# Antibody replacements against a Phyllobacteriaceae response regulatory domain

The target is a response regulatory domain-containing protein from Phyllobacteriaceae, and the binder is an antibody Fv. Structures and binding effects alike come from a prediction model, so they are presumably fair guesses, but none is a measurement.

Target: MTSRPAAKILVVEDEPLIRMDLVSSLEDMGFPVLAAANADEAVAILESDPAIMTVITDVDMPGTMDGLALTFVVRNRWPPCHLIVVSGHRRPNASDMAEGSRFIRKPLTTYDLHRTLAELDVGT

Starting design: VH: QVQLVQSGAEVQKPGASVKVSCKASGYTFTNYIINWVRQATGQGLEWMGWMNPNNGYTGYAQKFQGRVTLTRNTSISTAYMELTSLRSEDTAVYYCATLIDEDVSLSSVKLYWGQGTLVTVSS VL: DIQLTQSPSSLSASVGDSVTITCRASQGISRYLAWYQQRPGKVPEVLIYAASYLLSGVPSRFSGSGSGTDFTLTISSLQPEDVATYYCQKVGGDSQTFGQGTRLEIK

This is the structural model for those sequences.
Amino acid sequence: MTSRPAAKILVVEDEPLIRMDLVSSLEDMGFPVLAAANADEAVAILESDPAIMTVITDVDMPGTMDGLALTFVVRNRWPPCHLIVVSGHRRPNASDMAEGSRFIRKPLTTYDLHRTLAELDVGT
Amino acid sequence: QVQLVQSGAEVQKPGASVKVSCKASGYTFTNYIINWVRQATGQGLEWMGWMNPNNGYTGYAQKFQGRVTLTRNTSISTAYMELTSLRSEDTAVYYCATLIDEDVSLSSVKLYWGQGTLVTVSS
Amino acid sequence: DIQLTQSPSSLSASVGDSVTITCRASQGISRYLAWYQQRPGKVPEVLIYAASYLLSGVPSRFSGSGSGTDFTLTISSLQPEDVATYYCQKVGGDSQTFGQGTRLEIK
């Protein structure tokens, strides 16, 4: 379907260098990007910017409940928002993924980002 | 204290429309979506759709697409559900509901329901 | 829309029994599923969120499990007050469909 809003991407990653690399990669692809270091910061940004339609979050962040809980908060409060879950654990099979969600196993590559965003039909 | 207070019972004829209101208090209305759910007597729960009060965006269950419209008035913290082309099988109790998380935590999640609005459709 | 199919549609069990109710999604929903209890004449109440997290005040005899497409609600040591209809719901996202319900009776 064709009527999605312009795609701002929110990156949630507690590691500063990894966060900067993700932001740079996404900006190089032409996306407007916002960044958060933790779940509380991510929620505050989502509350203030209705143009965010994709959240990329690392579920391996310290206090593992924060990363997982953020995915529920995003899906509950911003249902059209896409989720890209990044983890060092095994890639879940297709029957485990929810609609509008994708999984990327670490280490994260620009190819994986580009492919996953295309699969979710997220455009500049 | 979080409350969702719905408008009173309605009686309508087939082919008419009904609009149910849901006034929210005790939390920031624009921060959380409102779901609408109905239940006919002796039947199961039926999800109708969600509405985001911040921007007015909605998602509808396929069964109700084209007949339901979910809106809000943020100045009075009130959500609305309008159902058109009513039939006898639309007789049900209609609920608004919201899920509130005060922290980013699965353990702090609370679900609030309105008291329900009986809509009766009969000739 | 994602469809949720509960099994069984109804069941009858004795006080002290362990009962299991299943919910199958038509496509993967990760852990985005909640379990509800609706006692006769009451509004539904959430028992379990995120497939397995018991909400505050819910007795420990209730448990949930599953991810992806197959989910289970278990009630160990059934009590008389557990007479209710139980629903699964896909939570969050674009479609938040309920299962058709499972009526539980005590014999």

Numbering is sequential along each chain. Antibody residues are marked heavy-chain or light-chain, and unmarked residues are the target's.

The starting design sits across a largely helical face and its adjoining loops. The heavy chain's first two binding loops cover Arg77, Pro79 and Pro80, while its third lies against Ala69 and Phe72. The light chain meets Phe72, Arg75 and the stretch from Ser95 to Glu99. Each mutant is built on and compared with the incumbent, the best design so far.

## Mutant 1

Heavy-chain Asn31 to Arg and Ile33 to Glu accompany light-chain Arg31 to Lys and Tyr32 to Asn. The heavy-chain originals touch Arg77, the isoleucine also reaching Pro79. The light-chain arginine grazes Phe72, and the tyrosine hydrogen-bonds to Thr71 and lies against Phe72, Arg75 and Ala98.

The set is predicted to weaken binding sharply. No reliable pose emerges, so no single cause can be assigned.

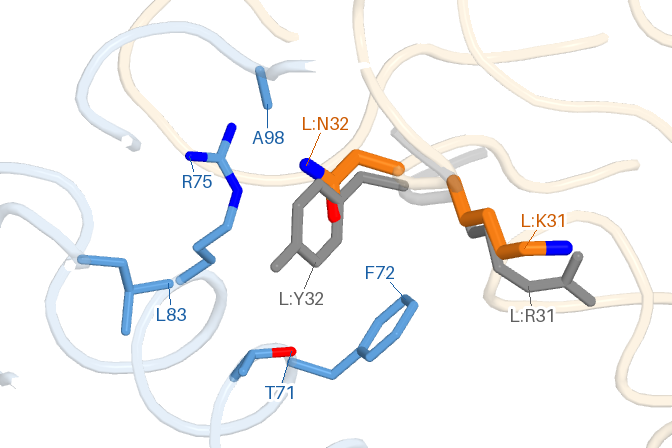
Light-chain Tyr32 to Asn and Arg31 to Lys, overlaid on the incumbent's pose near Thr71, Phe72 and Arg75, with old side chains gray, new ones orange and target residues blue. These views use one predicted model apiece and draw its polar contacts as dashes; some don't hold up in repeat predictions, and the text doesn't count them.

## Mutant 2

The replacements are heavy-chain Asn52 to Asp and Tyr57 to Leu, with light-chain Gly28 to His and Tyr53 to Lys. The asparagine brushes Arg77 and Trp78, the glycine skims Ser95 through Glu99, and only the light-chain tyrosine has a steady partner, Met65.

Predicted binding is much weaker, and the antibody docks differently. The new lysine pairs with Asp21, the leucine meets Pro62, and the aspartate sits near like-charged Asp14. One new salt bridge apparently cannot repay leaving the original pose.

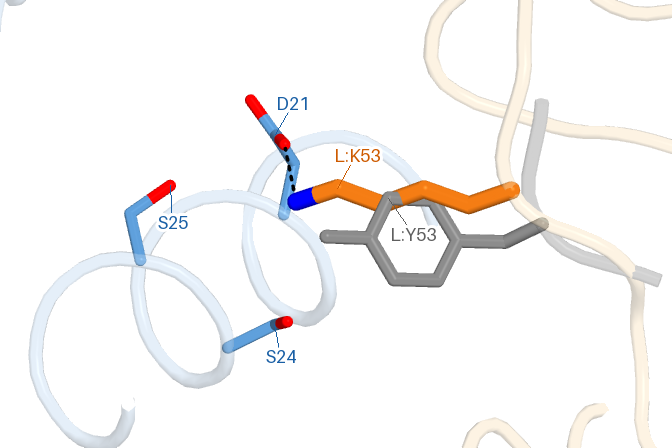
Light-chain Tyr53 to Lys near Asp21, Ser24 and Ser25, with the incumbent overlaid on the new pose.

## Mutant 3

Heavy-chain Tyr32 to Asp replaces a ring resting against Arg77, and heavy-chain Asn54 to Ile alters a faint contact with Glu47.

Together they are predicted to weaken binding greatly, leaving the pose uncertain. A carboxylate may be a poor substitute for a ring, even beside arginine.

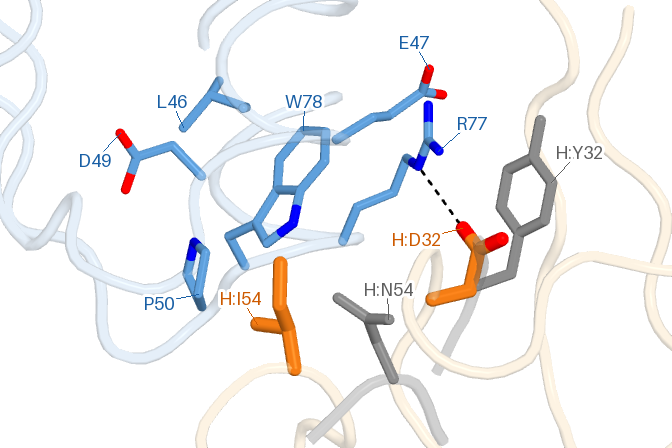
Heavy-chain Asn54 to Ile and Tyr32 to Asp near Glu47, Pro50 and Arg77.

## Mutant 4

Heavy-chain Ile33 to Leu reshapes the contact with Arg77 and Pro79. Light-chain Gly92 to Leu adds a side chain where the loop skims Arg75, Asn76 and Glu99.

The model predicts far weaker binding and finds no convincing pose. Lost beta-branching or crowding at the former glycine could be responsible.

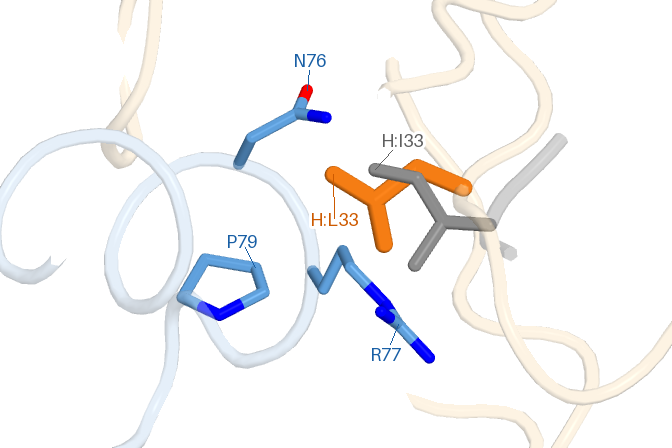
Heavy-chain Ile33 to Leu beside Asn76, Arg77 and Pro79.

## Mutant 5

Heavy-chain Leu106 to Val joins light-chain Ala50 to Trp, Gly92 to Tyr and Ser95 to Thr. The leucine touches Met65, Leu68, Ala69 and Phe72, and the alanine touches Phe72. The glycine and serine lie loosely by Glu99.

Binding is predicted to weaken severely, with no dependable pose. Two large rings may not fit where such small residues stood.

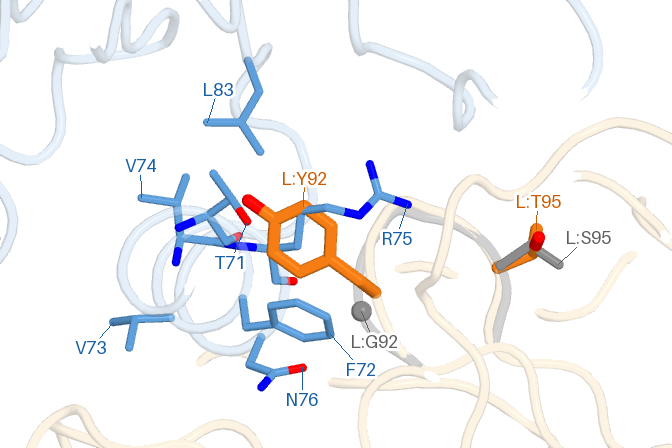
Light-chain Gly92 to Tyr and Ser95 to Thr, overlaid on the incumbent's pose near Phe72, Arg75 and Asn76.

## Mutant 6

Heavy-chain Tyr32 to Phe removes a hydroxyl beside Arg77. Light-chain Tyr32 to Val shortens the residue spanning Thr71, Phe72, Arg75 and Ala98.

A large loss of binding is predicted, and the pose is unresolved. Valine seems the likelier cause, since it offers neither reach nor a polar group.

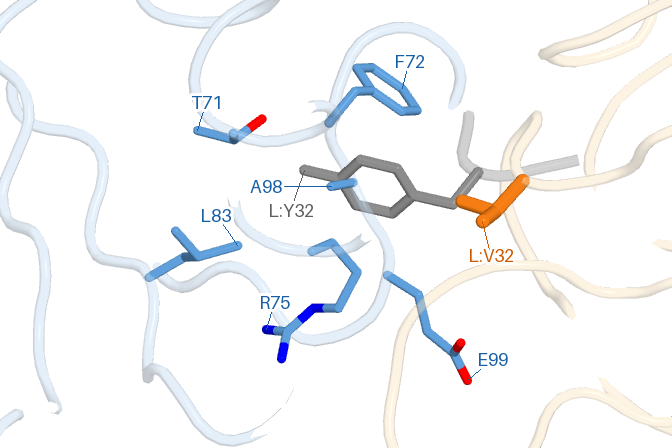
Light-chain Tyr32 to Val near Thr71, Phe72, Arg75 and Ala98.

## Mutant 7

Heavy-chain Tyr32 to Arg and light-chain Tyr32 to Arg replace the rings facing Arg77 and Arg75, respectively.

This pair is predicted to weaken binding drastically. No trustworthy pose forms, plausibly because each new positive charge would face another.

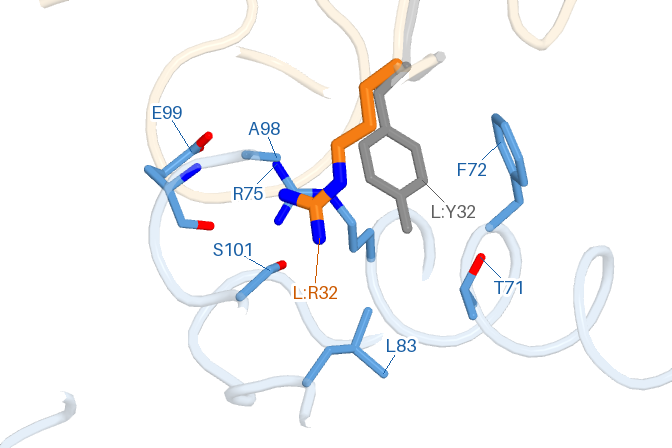
Light-chain Tyr32 to Arg, overlaid on the incumbent's pose near Phe72, Arg75 and Glu99.

## Mutant 8

Heavy-chain Ser105 to Asn alters a glancing contact with Ala69. Light-chain Tyr49 to Leu replaces a framework residue that touches Phe72 and hydrogen-bonds to Asn76.

Predicted binding weakens. The leucine keeps Phe72 but cannot make the hydrogen bond, the asparagine finds no steady partner, and light-chain Ala50 loses Phe72. New contacts from heavy-chain Asn31 to Glu47 and light-chain Arg31 to Leu68 apparently do not compensate.

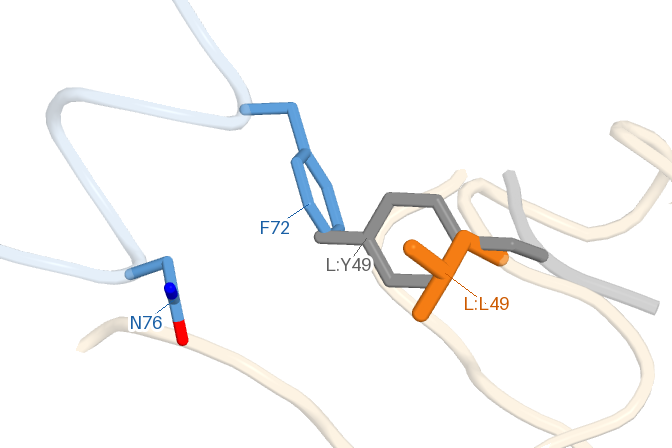
Light-chain Tyr49 to Leu beside Phe72 and Asn76.

## Mutant 9

Heavy-chain Tyr32 to Phe changes the ring against Arg77, and heavy-chain Asp103 to Lys reverses a charge with no steady target contact.

The pair is predicted to strengthen binding, and this mutant becomes the incumbent. Phenylalanine keeps the Arg77 contact and lysine finds no partner, so the contacts do not explain the gain. The hydroxyl looks dispensable, which points further to the valine in mutant 6.

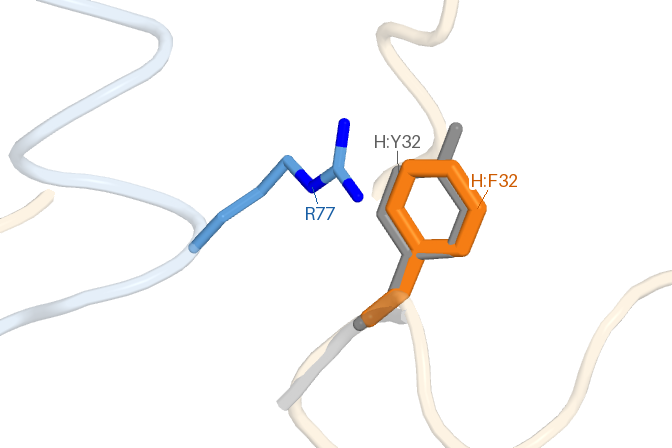
Heavy-chain Tyr32 to Phe beside Arg77.

## Mutant 10

Heavy-chain Asp101 to Gly removes a side chain touching Val73, Asn76 and Arg77. Light-chain Tyr32 to Asp puts a short acid where the ring meets Phe72 and Arg75.

Much weaker binding is predicted, without a credible pose. The glycine may forfeit an anchor, and the new aspartate may be too short for its site.

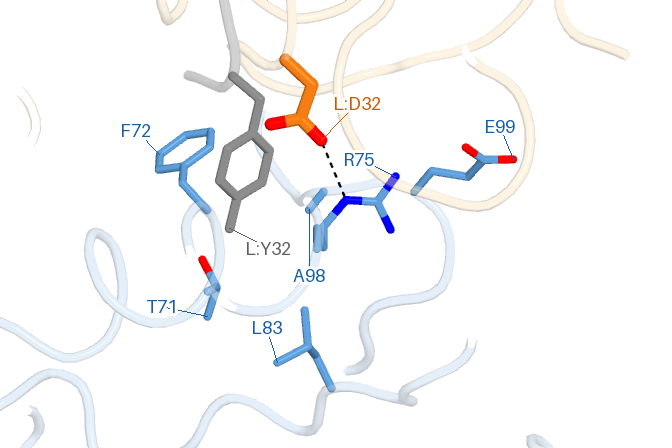
Light-chain Tyr32 to Asp near Thr71, Phe72 and Arg75.

## Mutant 11

Heavy-chain Ser105 to Arg enlarges a residue grazing Ala69. Light-chain Gly93 to Asp alters one whose backbone hydrogen-bonds to that of Arg75.

These replacements are predicted to weaken binding greatly, and the model settles on no pose. Such a close backbone approach may leave little room for a side chain.

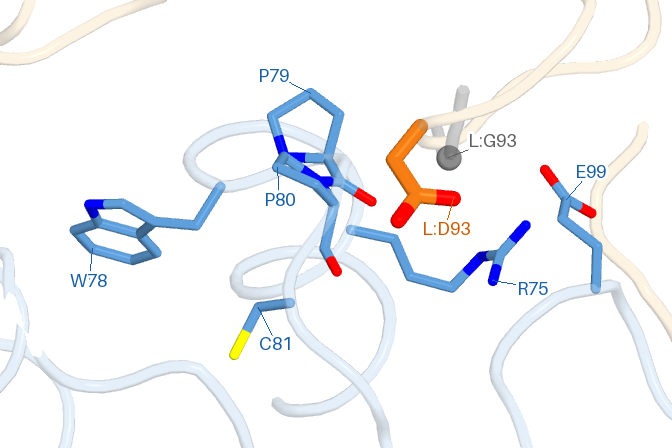
Light-chain Gly93 to Asp, overlaid on the incumbent's pose near Arg75, Pro79 and Glu99.

## Mutant 12

Heavy-chain Leu106 to Phe sets a ring where leucine touches Met65, Ala69 and Phe72. Light-chain Gly93 to Glu revisits the backbone link to Arg75.

Predicted binding falls steeply, with no reliable pose. This fits a need for glycine there, though the phenylalanine could also crowd the helix.

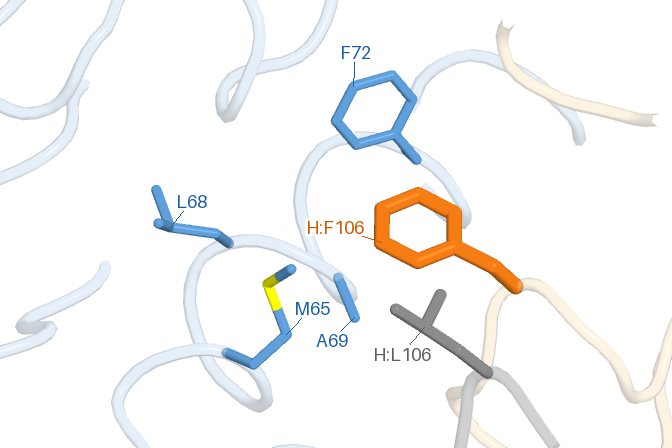
Heavy-chain Leu106 to Phe near Met65, Leu68, Ala69 and Phe72.

## Mutant 13

The light-chain replacements are Ser30 to Gly, Tyr32 to Glu, Leu55 to Gln and Asp94 to Tyr. The serine and aspartate make backbone hydrogen bonds with Asp96 and Glu99, respectively. The tyrosine spans Thr71, Phe72, Arg75 and Ala98, and the leucine has no steady contact.

The combination is predicted to strengthen binding and becomes the incumbent. Glutamate forms a salt bridge with Arg75 while keeping Phe72 and Ala98, and glycine bonds to the backbones of Ser95 and Met97. The new tyrosine only brushes Pro79, and glutamine stays clear. Heavy-chain Tyr57 gains Met53 and Pro80, while light-chain Tyr49 loses its contacts. Glutamate may combine reach and charge as Asn, Val, Arg and Asp could not, but its contribution is not isolated.

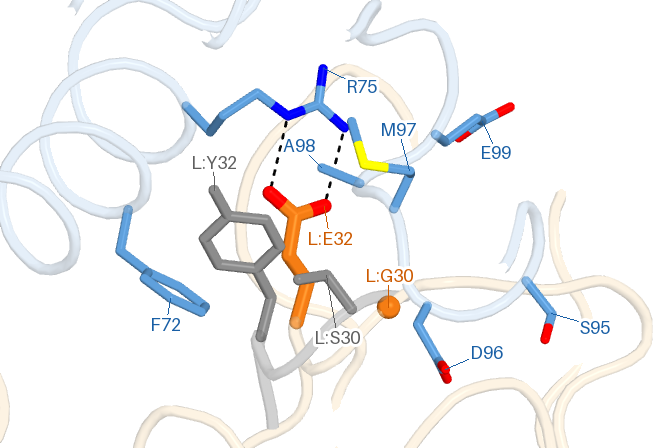
Light-chain Tyr32 to Glu and Ser30 to Gly near Phe72, Arg75, Ser95 and Met97.

## Mutant 14

Heavy-chain Ile33 to Glu puts a charge against Arg77 and Pro79. Light-chain Tyr94 to Arg replaces the ring brushing Pro79.

The prediction is far weaker binding and no settled pose. This glutamate also appears in mutant 1, and burying its charge against proline may be costly.

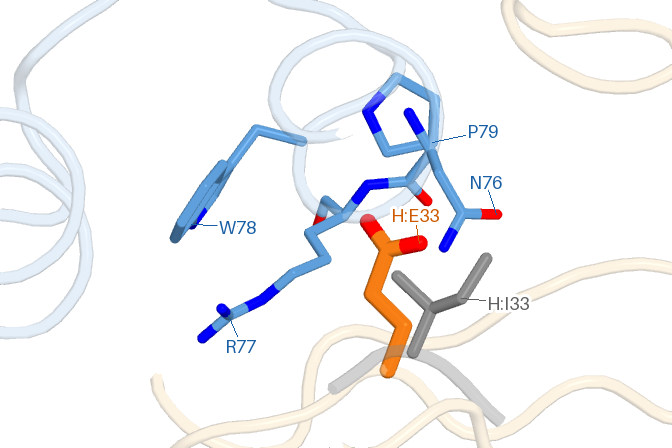
Heavy-chain Ile33 to Glu, overlaid on the incumbent's pose near Arg77, Trp78 and Pro79.

## Mutant 15

Heavy-chain Ile33 to Thr shrinks the residue against Arg77 and Pro79. Heavy-chain Lys103 to Asp restores the starting residue at a position without steady contacts.

Binding is predicted to strengthen, making this the incumbent. Threonine keeps Pro79 and hydrogen-bonds to the Arg77 backbone through both side chain and backbone. Heavy-chain Asn52 and Asn54 gain bonds to the backbones of Pro79 and Leu46, respectively, although heavy-chain Asn31 loses its bond to Arg77. The aspartate finds no partner. A small, beta-branched polar residue probably lets the loops seat closer.

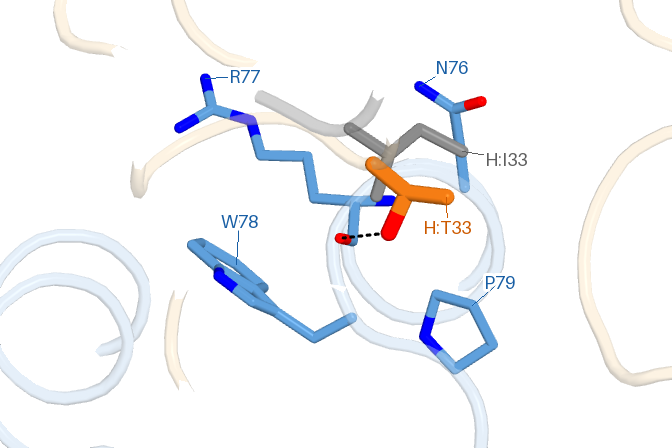
Heavy-chain Ile33 to Thr beside Arg77, Trp78 and Pro79.

## Mutant 16

Heavy-chain Asp101 to Gly removes a Val73 contact and a salt bridge with Arg77. Light-chain Gly30 to Pro stiffens the backbone bonded to Ser95 and Met97.

The two are predicted to weaken binding sharply. Glycine merely grazes Arg77, and heavy-chain Leu106 loses Phe72. Proline, which has no amide hydrogen, trades the backbone bonds for contact with Ala98 and Glu99. Both losses of polar anchoring probably matter.

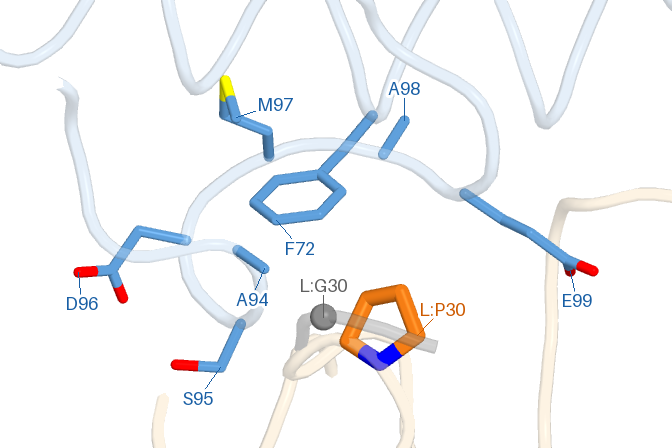
Light-chain Gly30 to Pro near Ser95, Met97, Ala98 and Glu99.

## The best design

Mutant 15 is best overall, with a confidently modelled interface and far stronger predicted binding than the start. It carries heavy-chain Phe32 and Thr33 with light-chain Gly30, Glu32, Gln55 and Tyr94.

Final design: VH: QVQLVQSGAEVQKPGASVKVSCKASGYTFTNFTINWVRQATGQGLEWMGWMNPNNGYTGYAQKFQGRVTLTRNTSISTAYMELTSLRSEDTAVYYCATLIDEDVSLSSVKLYWGQGTLVTVSS VL: DIQLTQSPSSLSASVGDSVTITCRASQGIGRELAWYQQRPGKVPEVLIYAASYLQSGVPSRFSGSGSGTDFTLTISSLQPEDVATYYCQKVGGYSQTFGQGTRLEIK

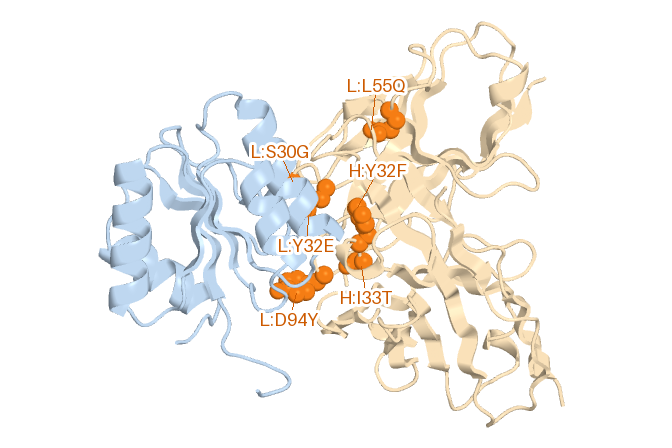
The final complex, with the target pale blue, the binder pale orange and side chains that differ from the start as orange spheres.

## What this target wants

Because replacements always came in groups, these preferences are inferences. Around Arg77 and Pro79, the predictions favor a ring at heavy-chain 32, a small hydrogen-bonding threonine at heavy-chain 33 and an aspartate at heavy-chain 101. Along the helix bearing Ala69 and Phe72, they favor keeping the moderate hydrophobic bulk of heavy-chain Val104 and Leu106 and the small light-chain Ala50.

At Arg75, they favor a light-chain residue 32 with reach and a polar tip, glutamate in the best design. Glycines at light-chain 30 and 93 suit close backbone pairing with the target.

They disfavor arginines facing the target's arginines, glutamate at heavy-chain 33, proline at light-chain 30, and added side chains at light-chain 92 and 93.